User: This patch of protein poses an awkward chemical problem: it crowds lysines and arginines around greasy spots, so a binder has to answer positive charge and bury nonpolar surface at once. The target is the protein component of ribonuclease P from an unclassified member of the Nitrosomonadales, and the binder is a 69-residue helical miniprotein.

Target: MQNKEYKLLNADDFSSVFNFRKRLSSEHIFLHYAPNALGHFRIGFVVAKKMEKKAVRRNYIRRSIREVIKREIDKSLSVDIVFRVKKTYYRPDFKLIKRELIDLLERIKM

Starting binder: MTKKELIKIFKEYEKMVPGMDEDDAEDVASYFIDIYDAAFDSGDDELLDFLIKLLKEFLKAYEKKAEKQ

The two are predicted to dock like this:
């Protein structure tokens, strides 16, 4: 699968998500979103070192979110999303995180 | 926090860009976004717009450094 097509790539696009002023929240995740004109979704991440100082763990978090989103989102949804992690989580939490992400996606309103 | 204080902090981070990796840049972005979030419900659209502007300008500076590599 082409990573670049589904990735927020530049400063203008990344920052523009926040201009739309749409923020959803769960226990572990903030989801910021804005519509785009692409006919598909794009995602970006903010996983700060203060939330998880180990790079391998930050990469696990990014991969775990990508995996759920790729399976659960309507791929034709024309939305840019930035996921921000509020607190770290571990592999045993995956079912909880998956439920949180599904619930957040259902609350996106275009 | 005042716009003057935010500009001072932004300029300090901007000076650090040449030595940053992607994780460092993400941390700086997180700093501005955290302030944006704390002010999100304030109704202070001017402050929110200003924070988004600083975030954008920082990310552009980092992008420009990465393109010259």
């Amino acid at each position: 699968m082409q990573n670049k097509e589904y990735k927020l790539l530049n400063a203008d696009d990344f920052s523009s998500v926040f201009n739309f002023r749409k923020r959803l929240s769960s226990e572990h995740i903030f989801l910021h979103y804005a519509p785009n004109a692409l006919g598909h979704f794009r995602i970006g991440f903010v996983v700060a070192k203060k939330m998880e100082k180990k790079a391998v763990r930050r990469n696990y978090i990014r991969r775990s979110i990508r995996e759920v989103i790729k399976r659960e989102i309507d791929k034709s949804l024309s939305v840019d999303i930035v996921f921000r992690v509020k607190k770290t989580y571990y592999r045993p939490d995956f079912k909880l995180i998956k439920r949180e992400l599904i619930d957040l996606l259902e609350r996106i309103k275009m | 926090m005042t716009k003057k204080e935010l500009i001072k902090i932004f300029k300090e981070y901007e000076k650090m860009v040449p030595g940053m990796d992607e994780d460092d840049a993400e941390d700086v972005a997180s700093y501005f976004i955290d302030i944006y979030d704390a002010a999100f419900d304030s109704g202070d659209d001017e402050l929110l717009d200003f924070l988004i502007k600083l975030l954008k300008e920082f990310l552009k500076a980092y992008e420009k450094k990465a393109e010259k590599q």

How does the starting design handle the site?

Expert: With two helices. In the model, helix 2 sets acidic residues against the target's R23, K49, K50, R58, R62 and R84, while I33 and Y36 pack on its F18. Helix 3 places D45 and D49 by the target's R21, and L55 and L59 over its nonpolar residues, including F14 and F18. Everything here, structures and outcomes alike, is computed; no experiment has tested any of it. Each step starts from the best design so far.

User: Start at the end of helix 2. Can F40D plus D41Y be regarded as beneficial for engagement of the target?

Expert: No, the pair is predicted to be strongly detrimental, so the starting design stands. F40 packed on the target's R21 and R23, and D41 formed a salt bridge with R23. D40 hardly reaches R23, and Y41 has no lasting contact. The likely reason is that the step gives up both nonpolar packing and a charge pair, though the two mutations can't be judged separately.

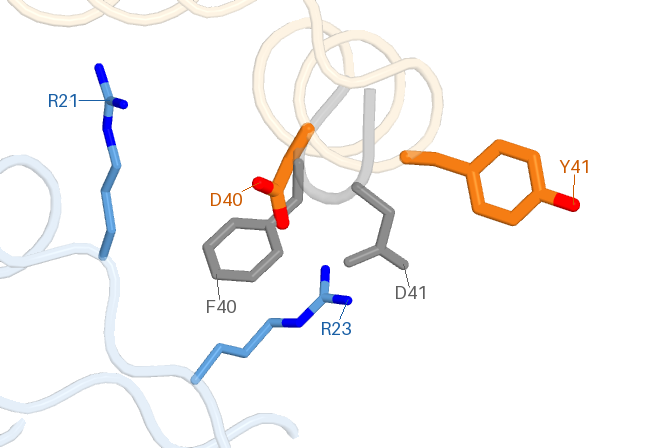
F40D and D41Y beside the target's R21 and R23 (blue), with old side chains in gray and new ones in orange. Dashes in these pictures mark polar contacts in a single prediction; the text follows the consensus of the predictions, so the two can differ.

User: Now the far end of helix 3. Consider E63F. Does it raise, lower, or preserve binding to the target?

Expert: It lowers predicted binding, and E63 stays. The E63 side chain hydrogen-bonds to the backbone of the target's A11 and packs on N10 and A11. F63 keeps the packing but loses the hydrogen bond. Phenylalanine's side chain has no polar group to replace it, which probably accounts for the loss.

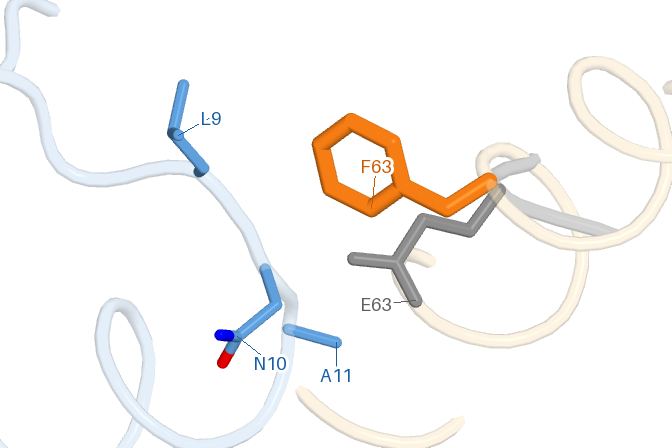
E63F next to the target's L9, N10 and A11.

User: Say whether L48V and I52V, both in the middle of helix 3, together hurt or help the binder's binding to the target.

Expert: They help, according to the prediction, and both are carried forward. V48 still packs on the target's R21. V52 still packs on F18 and N19, but no longer on S15, where I52 did. Nearby, the backbone of D45 gains a hydrogen bond to R21, while K56 stops packing on D12. Valine is smaller yet still nonpolar, so the patch stays greasy; beyond that, the contacts don't clearly explain the gain, nor show which valine matters more.

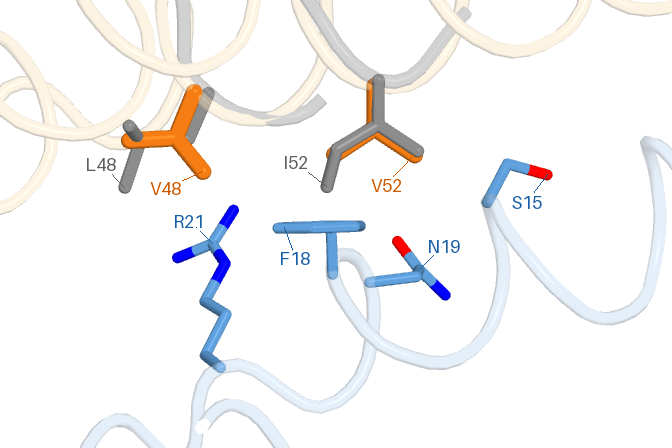
L48V and I52V near the target's S15, F18, N19 and R21.

User: With those valines in place, would the binder bind better or worse after E26D, in helix 2?

Expert: Worse, apparently, in the model's view, so E26 is retained. E26 does three jobs: it packs on the target's V46, its side chain hydrogen-bonds to the backbone of V47, and it forms a salt bridge with R62. D26 keeps only the salt bridge. Aspartate has the same charge on a shorter side chain, which may be why the other two contacts go.

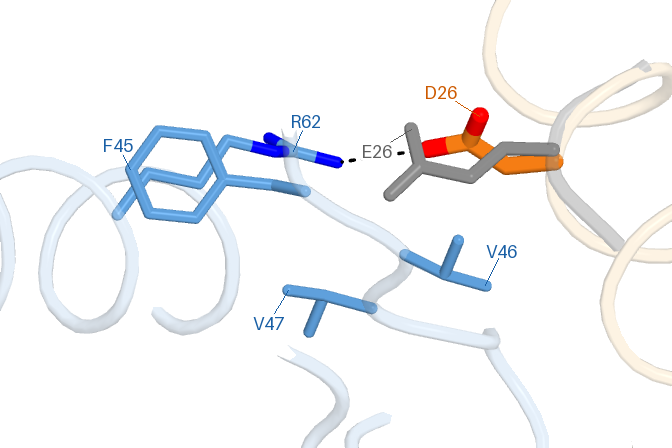
E26D facing the target's F45, V46, V47 and R62.

User: Back to position 40, which still holds the original phenylalanine. Does F40L reduce the binder's affinity for the target?

Expert: No, predicted affinity seems to increase, and L40 joins the two valines in the best design so far. The listed contacts are the same before and after: both side chains pack on the target's R21 and R23. Leucine keeps the position nonpolar without the aromatic ring, but the contacts themselves don't say why it does better.

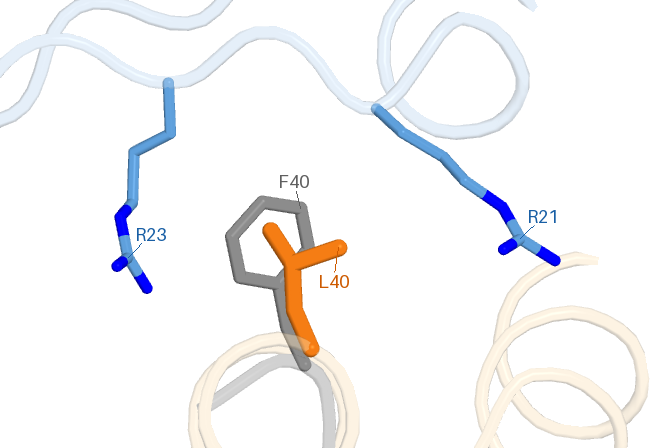
F40L against the target's R21 and R23.

User: Can you tell me whether D27Y combined with D34E, both on helix 2, improves or worsens binding to the target?

Expert: Neither; the prediction looks neutral, and the best design so far is unchanged. D27 packs on the target's K49, and its side chain hydrogen-bonds to that residue's backbone. Y27 drops the hydrogen bond but packs on both K49 and K50. D34 bridges K50 and R84, whereas E34 keeps only K50. Broader packing by the tyrosine may offset what is lost.

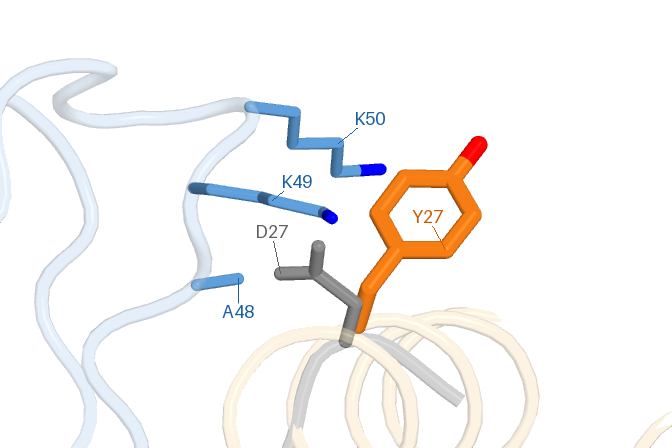
D27Y by the target's A48, K49 and K50.

User: What about a small polar residue at the same place? Can D27S be regarded as beneficial for engagement of the target?

Expert: No, it is predicted to be inconsequential, and D27 stays. The S27 side chain still hydrogen-bonds to the backbone of the target's K49, though it now packs on A48 instead of K49. D23 also picks up packing on R58. Serine is polar like aspartate but uncharged, so a negative charge at 27 does not seem essential.

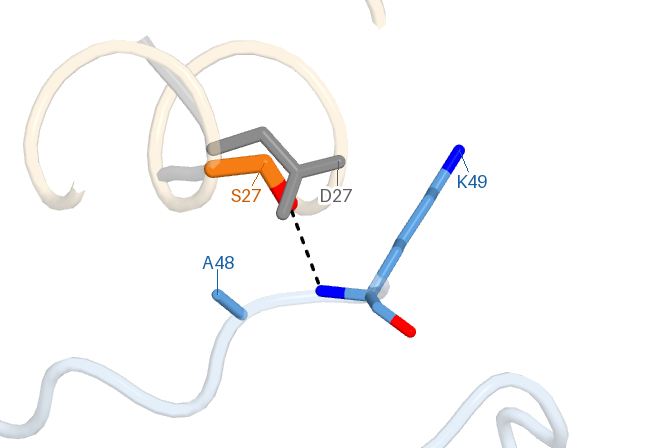
D27S close to the target's A48 and K49.

User: Consider S30E on helix 2 together with D49K on helix 3. Do they raise, lower, or preserve binding to the target?

Expert: They preserve it, by the prediction, and neither is adopted. S30 has only slight contact with the target. E30 packs on A48 and K50 and forms a salt bridge with R84, and D27 gains one with K49. On the other side of the ledger, K49 of the binder loses D49's salt bridge with the target's R21, E26 stops packing on V46, and D45 stops packing on R21. New charge pairs may be balancing the lost contacts.

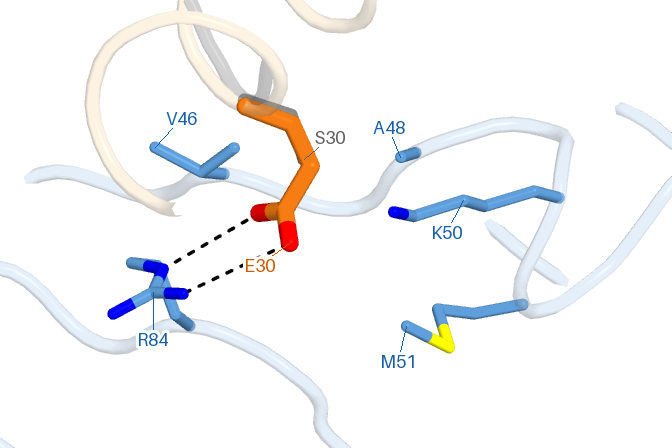
S30E, from the pair with D49K, near the target's V46, A48, K50, M51 and R84.

User: Then take the glutamate alone, with D49 left in place. Say whether S30E hurts or helps the binder's binding to the target.

Expert: Neither, as far as the prediction can tell, so S30 remains. E30 makes the same contacts as before: packing on the target's A48 and K50, and a salt bridge with R84. D27 again gains its salt bridge with K49, and E26 again loses its packing on V46. An added acid suits this basic surface, but the lost nonpolar contact may cancel the benefit.

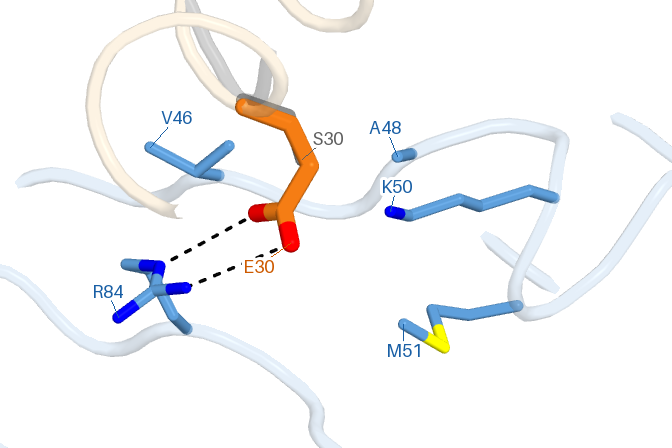
S30E on its own, with the target's V46, A48, K50, M51 and R84.

User: Would the binder bind better or worse after L40F and E63K are made together?

Expert: Worse, and by a wide margin in the prediction; L40 and E63 both stay. F40 packs on the target's R21 and R23, just as L40 does. The visible damage is at 63, where E63 packs on N10 and its side chain hydrogen-bonds to the backbone of A11, while K63 only brushes L9. Losing that anchor may be much of the problem, but the step can't divide the blame.

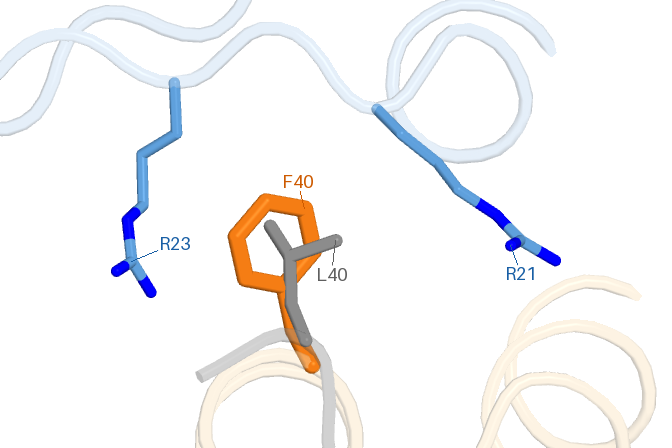
L40F, from the pair with E63K, over the target's R21 and R23.

User: Two aspartates could be lengthened without changing their charge. Does D37E with D45E reduce the binder's affinity for the target?

Expert: Yes, predicted affinity seems to decrease, so both aspartates are kept. On helix 2, E37 holds the packing on the target's R23 and the salt bridges with R23 and R84, and adds a hydrogen bond to H32. On helix 3, E45 keeps its salt bridge with R21 but loses the packing on it and the hydrogen bond from the binder's own backbone. The losses at 45 are the likelier cause, though the mutations were not separated.

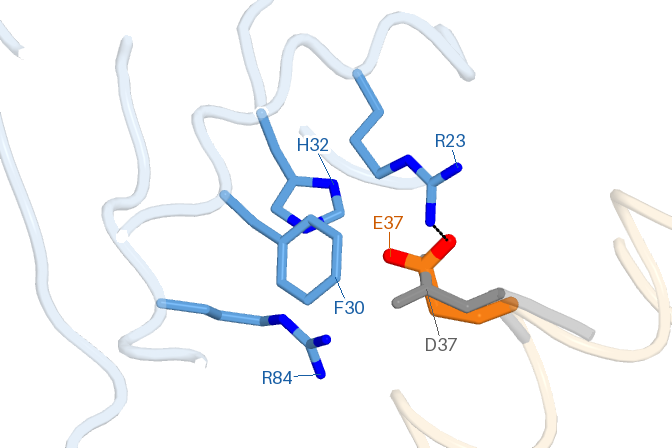
D37E, from the pair with D45E, among the target's R23, F30, H32 and R84.

User: D34E appeared earlier alongside D27Y. Can you tell me whether D34E alone improves or worsens binding to the target?

Expert: Neither; it looks neutral in the prediction, and D34 stays. D34 forms salt bridges with the target's K50 and R84, and E34 keeps only the one with K50. With the charge preserved, one surviving bridge may be enough here.

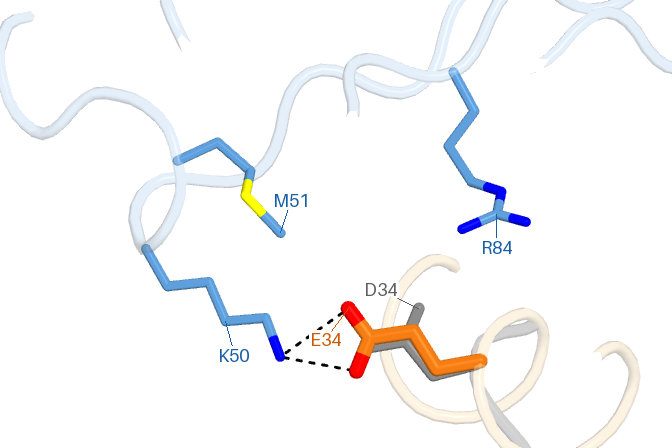
D34E near the target's K50, M51 and R84.

User: Can K53E, on helix 3, be regarded as beneficial for engagement of the target?

Expert: No, the prediction calls it inconsequential, and K53 is left alone. Neither K53 nor E53 has a steady contact with the target. Even a full reversal of charge probably matters little at a position that stays clear of the interface.

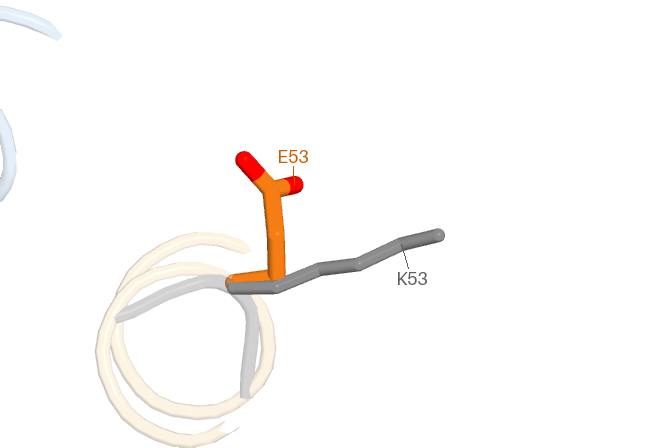
K53E, with no target residue close enough to be drawn.

User: Consider D21N, in the loop before helix 2, plus a return to E26D. Do they raise, lower, or preserve binding to the target?

Expert: They preserve it, in the model's estimate, and neither is taken up. Position 21 has no steady target contact with either residue. D26 again keeps the salt bridge with the target's R62 and loses the packing on V46 and the hydrogen bond to V47's backbone. This time D27 gains a salt bridge with K49, which may compensate. E26D alone was predicted to be worse, but on a design that still had F40, so its cost is uncertain.

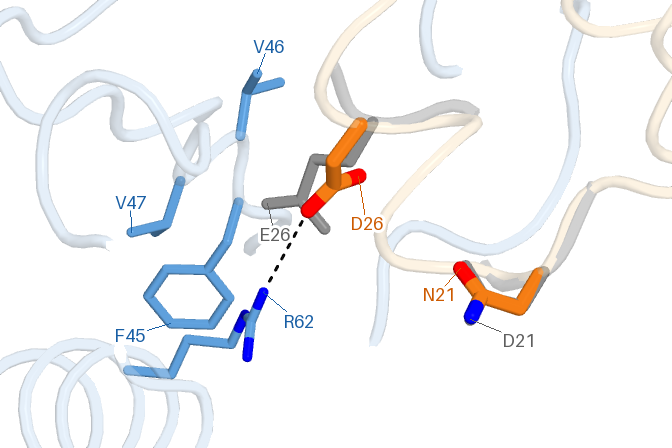
E26D and D21N, with the target's F45, V46, V47 and R62.

User: Say whether D27S and D49K together hurt or help the binder's binding to the target.

Expert: Neither, on the prediction, and both aspartates remain. S27 behaves as it did alone, packing on the target's A48 with its side chain hydrogen-bonded to K49's backbone. The lysine at 49 loses the salt bridge with R21, as like charges would, and D45 no longer packs on R21. D45 still has its own salt bridge there, which may be why the loss is tolerated.

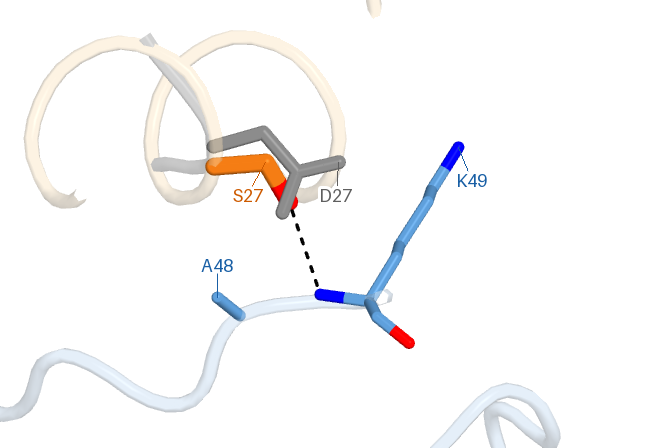
D27S, from the pair with D49K, beside the target's A48 and K49.

User: Would the binder bind better or worse after L40W and E63D?

Expert: Worse, apparently, by the prediction, so L40 and E63 stay. W40 packs on the target's K22 as well as R21 and R23, so it touches more than L40 does. D63 keeps the side-chain hydrogen bond to A11's backbone but loses the packing on N10. The added aromatic contact evidently doesn't pay for itself, though the shorter acid could also contribute.

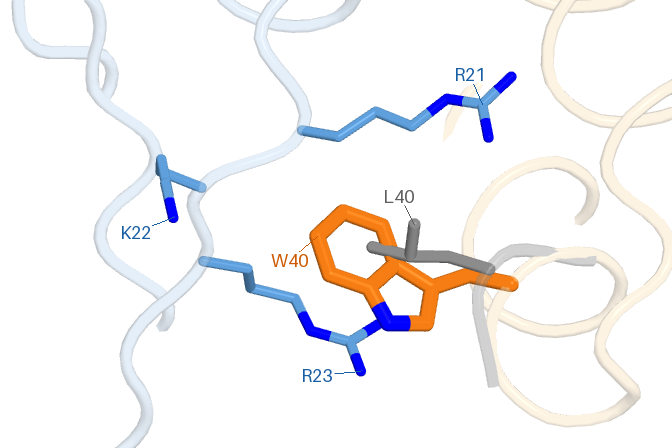
L40W, from the pair with E63D, across the target's R21, K22 and R23.

User: Does E26H on helix 2, made with K56Y on helix 3, reduce the binder's affinity for the target?

Expert: No, predicted affinity seems steady, and the best design so far keeps E26 and K56. H26 packs on the target's V46 but gives up the salt bridge with R62 and the hydrogen bond to V47's backbone. Y56 trades K56's salt bridge with D12 for packing on A11, D12 and S15. Elsewhere, I33 gains packing on V46, while K60 loses its salt bridge with D12. Extra packing may be offsetting the lost polar contacts.

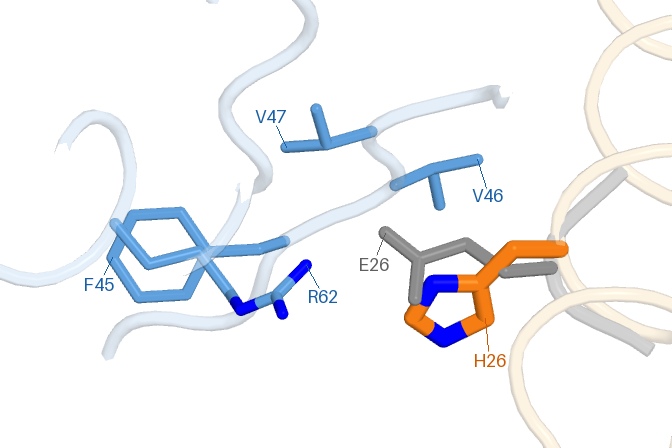
E26H, from the pair with K56Y, by the target's F45, V46, V47 and R62.

User: So which design finishes as the best, and what does this target want from a binder?

Expert: The best overall is the start plus L48V, I52V and F40L, predicted to bind better than the original.

Final binder: MTKKELIKIFKEYEKMVPGMDEDDAEDVASYFIDIYDAALDSGDDELVDFLVKLLKEFLKAYEKKAEKQ

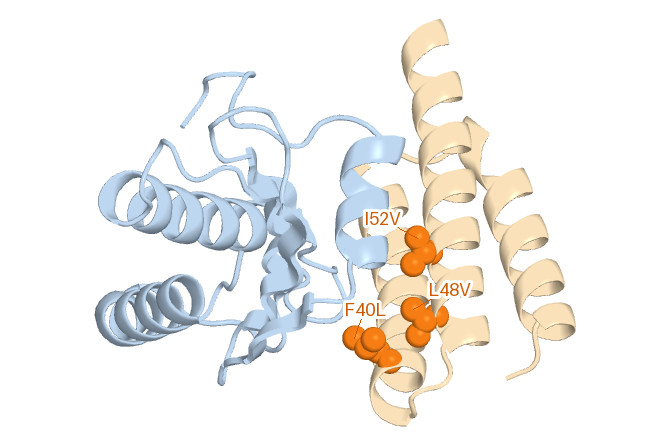
The whole final complex, target in pale blue and binder in pale orange, with the changed side chains at 40, 48 and 52 as orange spheres.

As for the target, the predictions favor acidic residues along helix 2, where D23, D24, E26, D34, D37 and D41 face its lysines and arginines, and at D45 on helix 3, facing R21. Not every acid is equally critical: serine or tyrosine at 27 and glutamate at 34 look tolerable, and so does lysine at 49 in the two pairs that include it. At 26, glutamate makes the fullest set of contacts, but the evidence that it is needed is mixed.

Position 40 wants a nonpolar, non-aromatic side chain. Leucine beat phenylalanine directly; the later aromatic trials agree, but each also changed 63. Aspartate there, paired with D41Y, did very badly. Positions 48 and 52 favor compact valines, at least as a pair. I33, Y36, L55 and L59 supply more of the packing, though no step varied them.

At 63, keep glutamate, whose side chain holds A11's backbone; phenylalanine alone was worse, and the lysine and aspartate pairs also lost ground. Avoid lengthening D37 and D45 together, and don't expect gains from positions that miss the target, such as 53. Above all, don't just count contacts: S30E added a salt bridge and W40 added packing, yet neither step was predicted to improve binding.